# Replacements in a nanobody against a cyanobacterial helix-turn-helix protein

The nanobody covers a mostly helical surface on a helix-turn-helix domain protein from Cyanophyceae. This surface combines nonpolar patches with a polar stretch rich in acidic side chains. All structures and binding effects described here are computed estimates, untested by experiment.

Target sequence: MTSKHQISRSNENIFADLGFSAEEAEVLRIRADLMLSLRHLIEVHHWSIGQAAQQFKTSESQIGDLINGEIEQFSIERLVSMLTNAGMKVRVEVLPTDT

Starting nanobody: QVQLQESGGGLVQPGGSLRLSCAASGYIEDFISLNWVRQAPGEGREWVSGITASGGRTYYADSVKGRFTIARDNVKNTLYLLMDSLKSDDTAVYYCARLRMDVRRPELHAYWGQGTQVTVSS

Co-folded model of the target and the binder:
């Protein structure tokens, strides 16, 4: 049976659904969210790979990895830096689980 | 509509080998990774291995590293898992799962197959 999973609550994590540990799944979720934000910036500004590399202050190879969803190629620190270079501010909230 | 079908499971003795296949029918756009996930009876799902859609980079859970090899054939749209040196605790239903990150809809989706049984017993 195919299933489609939409992010809607703090306890719903597609990486947990894939069977990653709770710790790994949370880290992967955060990376994915930041990567989606970066991809959104590329889309709304219609940047080429070269323009995105300039805006994020990174290589075109890294932009390729971003576009292709290479989650393991990015640290949270790197993704925050790319967002900041493009004029975005990142706010971090720590929330208790809603068990 | 995408449909995923795993095959290649079976009964094998410890130390044996199997090759699992996952064939996709239909068309999938903007997927980012292809994964094998297993579930033993009465247990939760355990991620086993993944391969990226474009770059071909491979990743393995520590429990299978060095024994399992993930590969794909883009022409046949098929994902493989080569399992060597099988142990009794590898017994599980093995699912393929494809993770998608659509640019136009910034959310993640997973598509699952129906699973194939692998049983390792002496």
């Amino acid at each position: 049976m195919t299933s489609k999973h939409q992010i809607s609550r703090s306890n719903e994590n597609i990486f947990a659904d894939l069977g990653f540990s709770a710790e790994e799944a949370e880290v992967l979720r955060i990376r994915a969210d930041l990567m989606l934000s970066l991809r959104h910036l590329i889309e709304v500004h219609h940047w080429s790979i070269g323009q995105a590399a300039q805006q994020f202050k990174t290589s075109e190879s890294q932009i390729g990895d971003l576009i292709n969803g290479e989650i393991e190629q990015f640290s949270i620190e790197r993704l925050v830096s790319m967002l900041t270079n493009a004029g975005m501010k990142v706010r971090v909230e720590v929330l208790p689980t809603d068990t | 509509q995408v449909q995923l079908q795993e095959s290649g499971g079976g009964l094998v003795q410890p130390g044996g080998s199997l090759r699992l296949s996952c064939a996709a029918s239909g068309y999938i756009e903007d997927f980012i990774s292809l994964n094998w996930v297993r579930q033993a009876p009465g247990e939760g799902r355990e991620w086993v291995s993944g391969i990226t859609a474009s770059g071909g980079r491979t990743y393995y859970a520590d429990s299978v590293k060095g024994r399992f090899t993930i590969a794909r054939d883009n022409v046949k749209n098929t994902l493989y898992l080569l399992m060597d040196s099988l142990k009794s605790d590898d017994t599980a239903v093995y699912y393929c799962a494809r993770l998608r990150m659509d640019v136009r809809r910034p959310e993640l989706h997973a598509y699952w197959g129906q699973g194939t049984q692998v049983t390792v017993s002496s």

Binder L99, L108 and A110 in CDR3, with framework V37 and W112, cover target I14, F15 and L18. Binder R45 pairs with target D17, and the backbone of binder W47 hydrogen-bonds to that of target L18 and G19. CDR3 also reaches target L36 and R39, while CDR2 faces target D65 through Q73. Each step is compared with the baseline, the best design up to that point.

## Step 1: S54M/E107R

Binder S54 in CDR2 hydrogen-bonds to target N68, and binder E107 in CDR3 grazes target L36. With S54M/E107R in place, the binder is predicted to outbind the starting design, and the pair enters the baseline. The methionine rests against target N68 without the hydrogen bond, and the arginine stays peripheral. Either nonpolar packing or a more positive charge near an acidic target could be responsible.

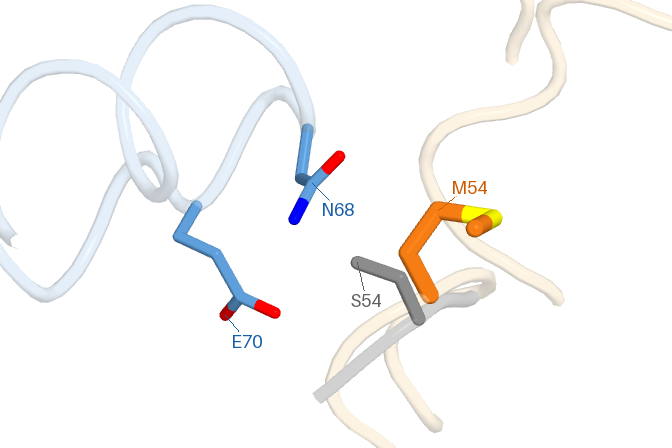
S54M beside target N68 and E70, with the old side chain gray, the new one orange and target residues blue. Dashes in these pictures mark polar contacts in a single prediction; the text goes by what most predictions agree on, which may be fewer bonds.

## Step 2: M101Q/A110F

In CDR3, binder M101 lies against target L36 and R39, and binder A110 against target I14. Set against the baseline, this variant has far inferior predicted binding and is dropped. No reliable bound arrangement emerges, so its contacts are unknown. Glutamine may be too polar for its site, or phenylalanine too large for the space of an alanine.

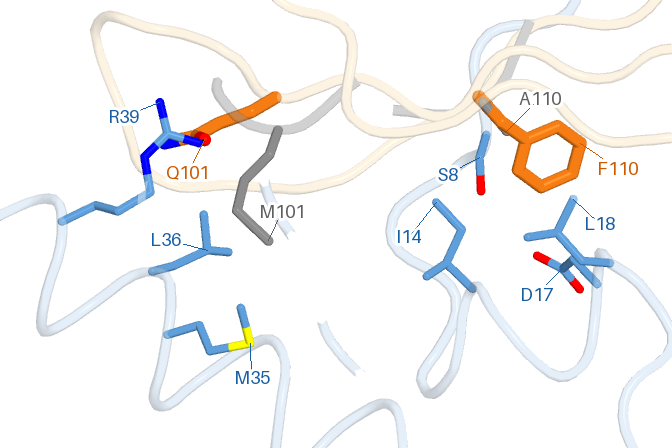
M101Q/A110F with nearby target residues, including I14, L18, L36 and R39.

## Step 3: M54N/Y59N

Binder M54 touches target N68, while binder Y59, also in CDR2, leans on target E72 and hydrogen-bonds to target Q73. Were the binder to take on M54N/Y59N, the expected result would be a large loss of binding, so the baseline stands. Binder N54 hydrogen-bonds to target N68, but binder N59 makes no lasting contact, and binder V103 leaves target E43. Losing the tyrosine's reach and ring surface is a plausible cause, though it is not tested alone.

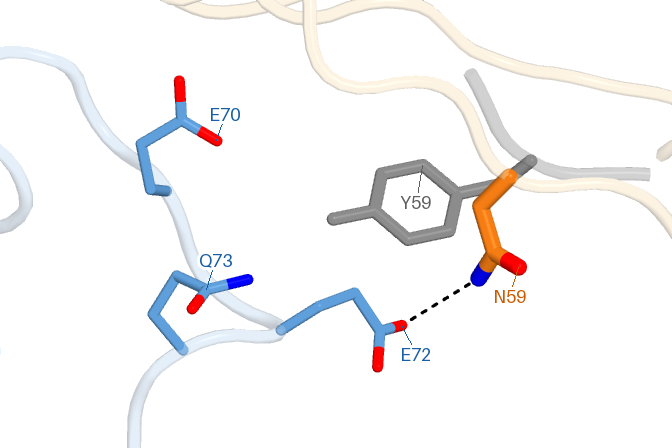
Y59N with target E70, E72 and Q73.

## Step 4: L108Y

Binder L108 in CDR3 sits against target I14, F15 and A32. For L108Y, the computed binding verdict is neutral, and leucine stays. Tyrosine trades target F15 for L36 and hydrogen-bonds to the backbone of target A32, while binder R104 and P106 reach target E43 and H40, respectively. The site seems to have room for a ring without rewarding it.

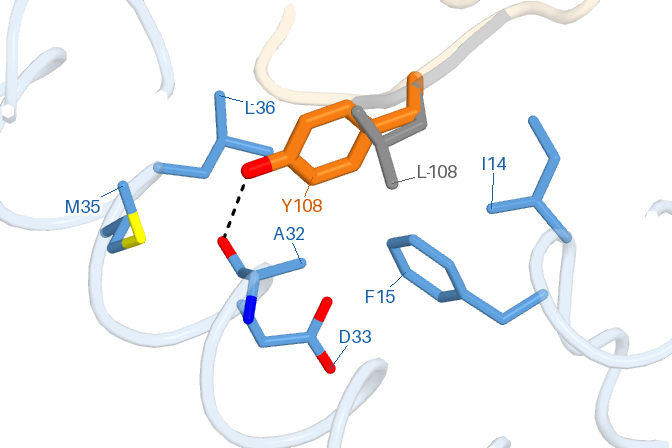
L108Y among target residues including I14, F15, A32 and L36.

## Step 5: D102F

Binder D102 in CDR3 only brushes target L36. With D102F in place, the modeled binder appears to match the baseline, which is retained. Phenylalanine is just as marginal, although binder P106 gains contact with target H40. A nonpolar side chain probably offers little where it has so little to rest on.

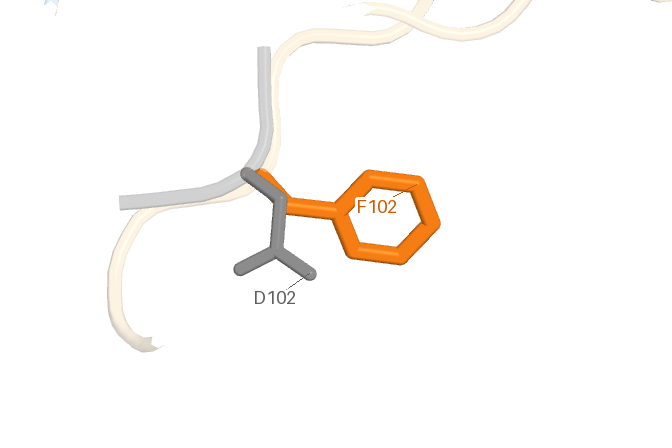
D102F, with no target residue near enough to be drawn.

## Step 6: R107Y/Y111W

Binder R107 and Y111, both in CDR3, make glancing contact with target L36 and H5, respectively. Compared with the baseline, the variant is computed to bind far more weakly and is set aside. Binder Y107 skims target R9 and L36, binder W111 settles on target I7, and binder P106 loses target L36. These modest shifts do not explain so large a loss.

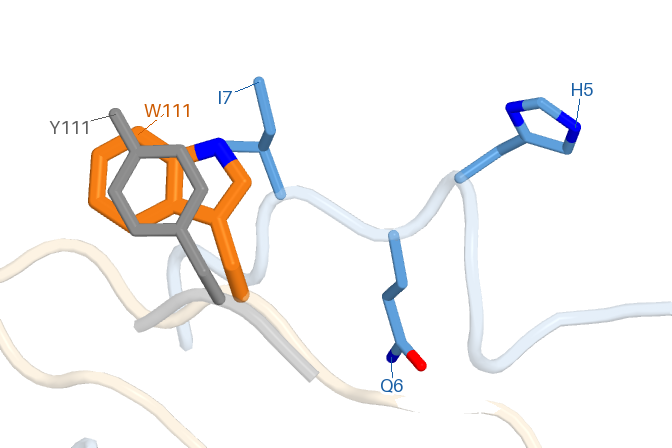
Y111W with target H5, Q6 and I7.

## Step 7: D102P/L108I

Binder D102 lies at the fringe of target L36, and binder L108 meets target I14, F15 and A32. Adopting D102P/L108I would bring a predicted loss of binding, so neither is kept. Proline stays marginal, isoleucine misses target A32, and binder L99 and P106 lose target F15 and L36, respectively. Proline's restricted backbone may distort CDR3, although the isoleucine could contribute.

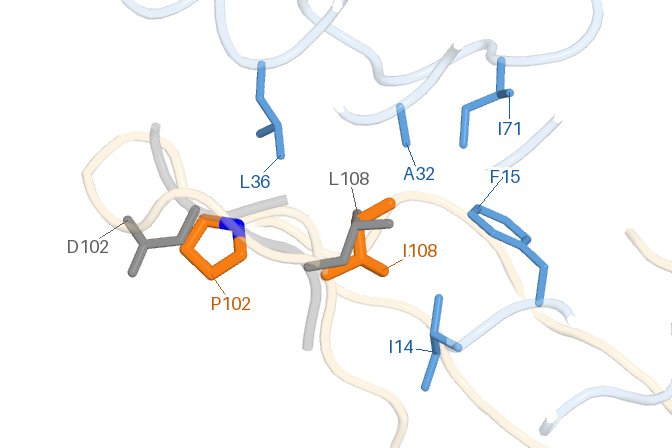
D102P/L108I with target I14, F15, A32, L36 and I71.

## Step 8: M101Y/L108M

Binder M101 contacts target L36 and R39, and binder L108 covers target I14, F15 and A32. For M101Y/L108M, the predicted verdict is unfavorable, and the baseline holds. Tyrosine keeps only target L36, and methionine gives up target A32. Binder V103 also leaves target R39 and E43, and binder Y59 loses its hydrogen bond to target Q73. A rigid ring may fit position 101 less well than a flexible chain, but the two effects are not separated.

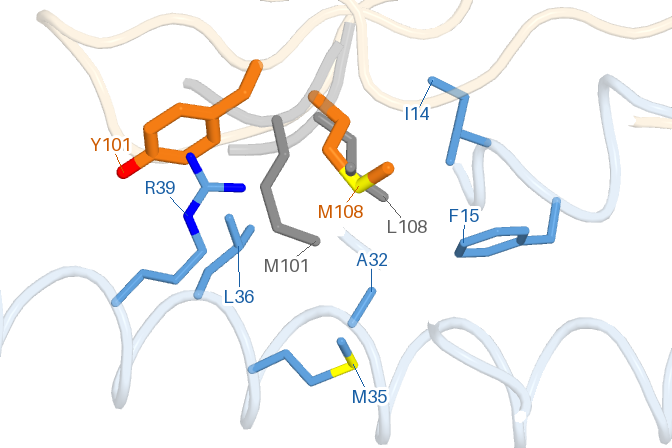
M101Y/L108M with target I14, F15, A32, M35, L36 and R39.

## Step 9: T52S/V103I

Binder T52 in CDR2 touches and hydrogen-bonds to target E70, and binder V103 in CDR3 rests on target R39 and E43. With T52S/V103I in place, the binder is expected to equal the baseline, and the pair is not carried forward. Serine keeps the hydrogen bond but not the packing, and isoleucine keeps both of valine's partners. These conservative replacements seem to preserve the chemistry that matters.

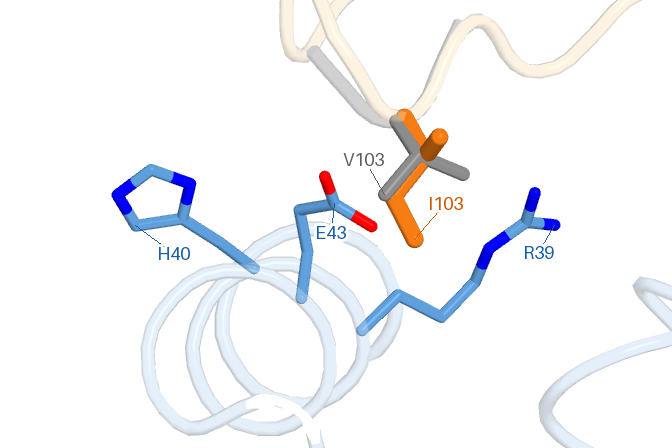
V103I with target R39, H40 and E43.

## Step 10: R57N/V103D

Binder R57 in CDR2 forms salt bridges with target D65 and E70 and lies along target Q73. Binder V103 contacts target R39 and E43. Against the baseline, the variant's modeled binding is inferior, and it is discarded. Asparagine offers only a hydrogen bond to target E70, and aspartate scarcely reaches target R39. Reduced packing at either position may be the cause, as may repulsion between the aspartate and target E43.

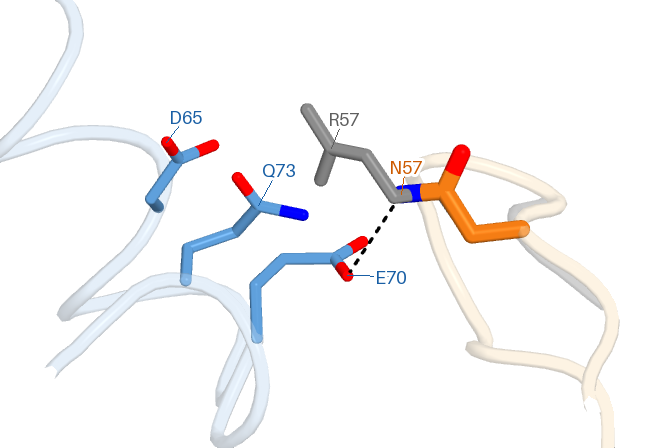
R57N with target D65, E70 and Q73.

## Step 11: I32H/Y111Q

Binder I32 in CDR1 covers G69 in a target loop, and binder Y111 grazes target H5. Were the binder to take on I32H/Y111Q, predicted binding would fall, so the baseline is unchanged. Neither new side chain holds a stable contact. Binder G55 loses its backbone hydrogen bond to target E70, and binder Y59 shifts its hydrogen bond from target Q73 to E70. Histidine may cover the glycine poorly and unsettle CDR2, though the glutamine may share the cost.

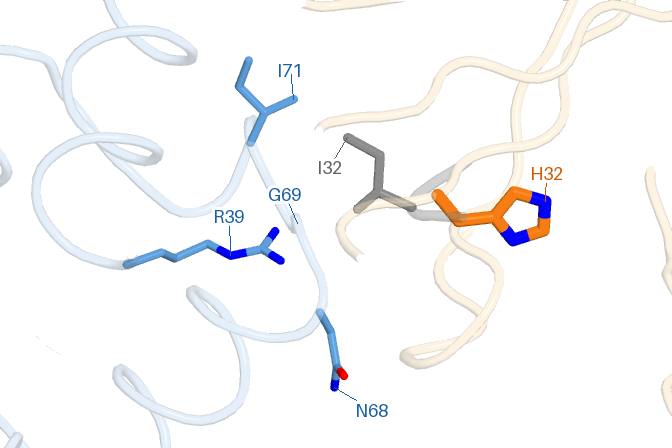
I32H with target R39, N68, G69 and I71.

## Step 12: P106R

Binder P106 in CDR3 rests on L36 in a target helix. For P106R, the computed verdict is favorable, and it joins S54M/E107R in the baseline. Arginine hydrogen-bonds to target S37 and lies against target H40. Binder M101 moves from target R39 to the nonpolar M35 and I71, while binder V103 loses target E43. The gain could come from the new contacts or from freeing the loop of proline's constraint.

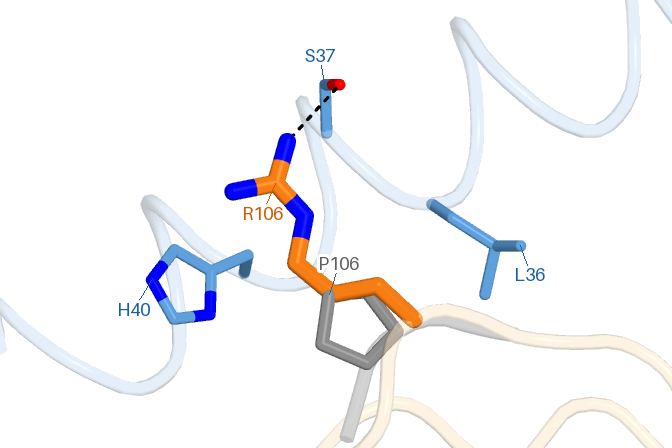
P106R with target L36, S37 and H40.

## Step 13: L108V

In the new baseline, binder L108 still meets target I14, F15 and A32. With L108V in place, predicted binding is level with the baseline, and leucine remains. Valine reaches only target I14, which binder L99 no longer touches, and binder V103 regains target E43. Taken with L108Y, this suggests that the position accepts largely nonpolar side chains of quite different sizes.

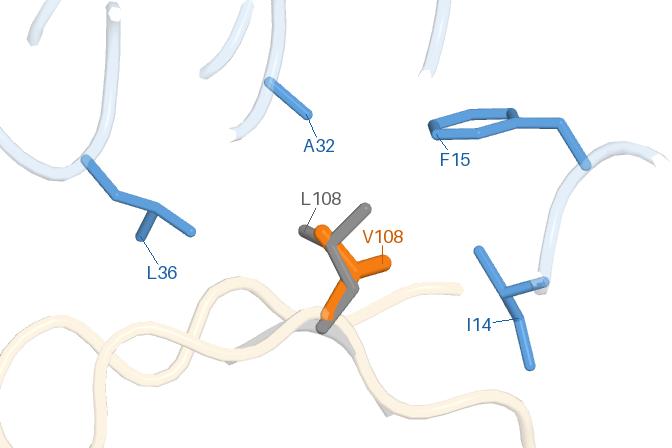
L108V with target I14, F15, A32 and L36.

## Step 14: R106G

Binder R106 hydrogen-bonds to target S37 and touches target H40. Set against the baseline, R106G is indistinguishable in computed binding and is not adopted. Glycine only brushes target L36, and binder M101 returns from target M35 and I71 to R39. The contacts gained in step 12 thus look dispensable, which points to the removal of proline as the likelier source of that gain.

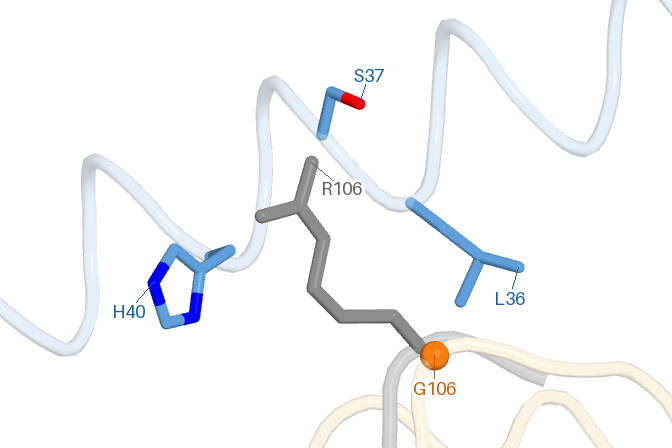
R106G with target L36, S37 and H40.

## Step 15: R57Y

Binder R57 pairs with the charges of target D65 and E70 and leans on target Q73. Taking on R57Y would leave expected binding about the same, so arginine stays. Tyrosine lies against target E70 and Q73 with no salt bridge. Its broad ring may make up for the lost charge pairing, which the short asparagine of step 10 is less able to do.

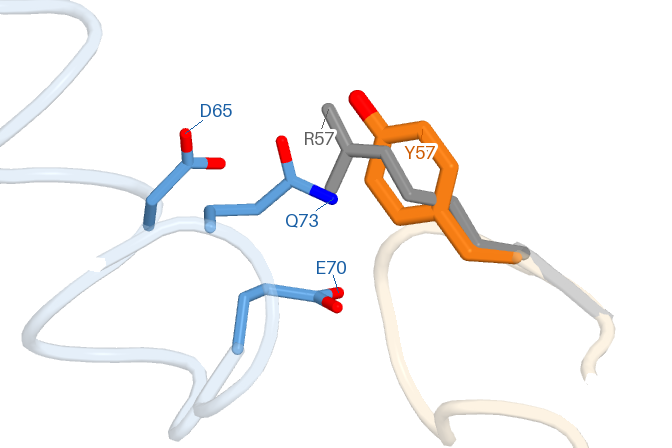
R57Y with target D65, E70 and Q73.

## Step 16: T52S/R106L

Binder T52 hydrogen-bonds to target E70, and binder R106 engages target S37 and H40. For T52S/R106L, the modeled verdict is neutral, and the baseline is kept. Serine retains the hydrogen bond, and leucine spans target L36 and H40. Binder I32 and M101 gain target I71 and R39, respectively, and binder R104 forms a salt bridge with target E43. These additions bring no evident benefit, and position 106 again seems not to need arginine.

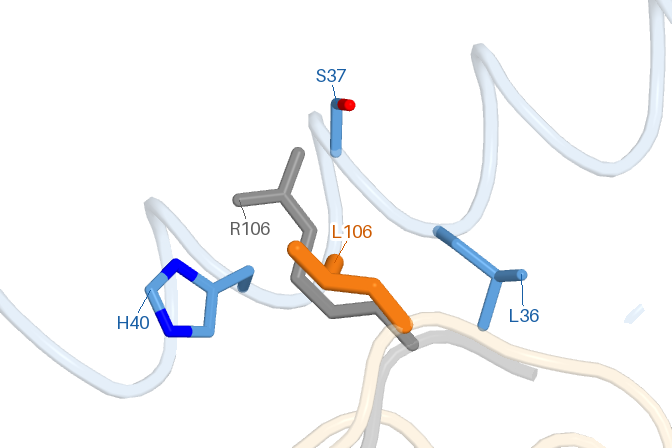
R106L with target L36, S37 and H40.

## Step 17: T52S/R106G

Binder T52 again starts on target E70, and binder R106 on target S37 and H40. With T52S/R106G in place, the binder is predicted to match the baseline, and neither replacement is taken up. Serine still hydrogen-bonds to target E70, and glycine skims target L36. Binder M101 exchanges target A32, M35 and I71 for R39. A hydroxyl at position 52 and a residue less constrained than proline at 106 appear to suffice.

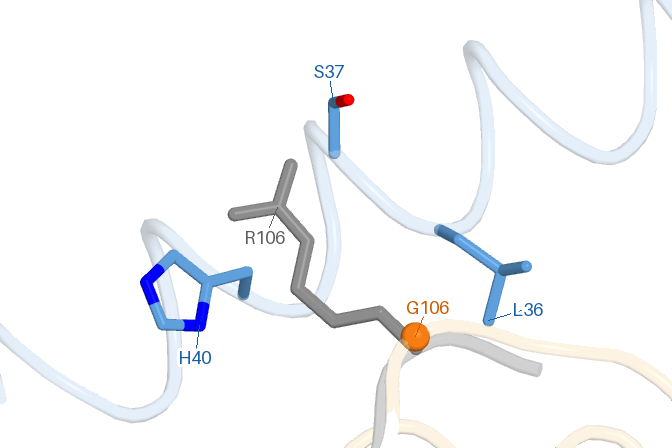
R106G with target L36, S37 and H40 alongside.

## The S54M/E107R/P106R design

The best design overall carries S54M/E107R/P106R. It is predicted to bind far better than the starting nanobody, and its interface is modeled with confidence.

Final sequence: QVQLQESGGGLVQPGGSLRLSCAASGYIEDFISLNWVRQAPGEGREWVSGITAMGGRTYYADSVKGRFTIARDNVKNTLYLLMDSLKSDDTAVYYCARLRMDVRRRRLHAYWGQGTQVTVSS

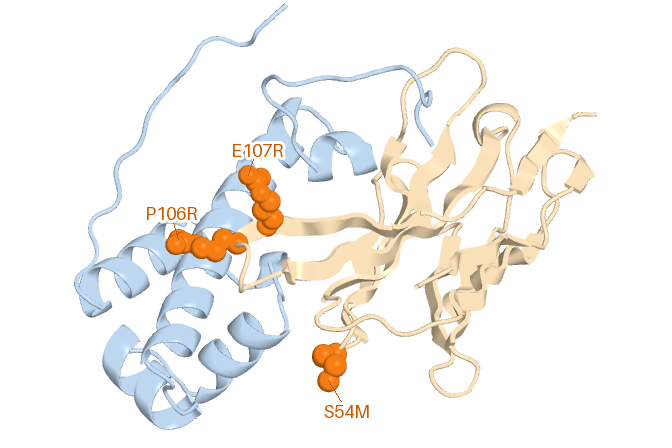
The whole final complex, with the target pale blue, the binder pale orange and the side chains that differ from the start as orange spheres.

The predictions favor a binder that covers target I14, F15 and L18 with nonpolar side chains, here binder V37, L99, L108, A110 and W112, with binder R45 and W47 hydrogen-bonding to the adjacent target backbone. Most of these are never varied, so their role is inferred from contacts. Position 108 accepts leucine, valine or tyrosine. Along the target helix bearing L36 and R39, the favored designs have a flexible methionine at binder position 101, valine or isoleucine at 103, and arginine, glycine or leucine in place of proline at 106.

On the acidic stretch, the predictions favor a small hydroxyl side chain at binder position 52, a long or broad one such as arginine or tyrosine at 57, and tyrosine at 59, with isoleucine at 32 over target G69. Binder M54 and R107 are supported as a pair.

Apart from proline at 106, the evidence on what to avoid comes from paired replacements. The largest predicted losses follow M101Q/A110F, M54N/Y59N and R107Y/Y111W. More generally, the predictions argue for caution with polar replacements of packed nonpolar side chains, a new proline in CDR3, and larger rings at binder positions 101, 110 and 111.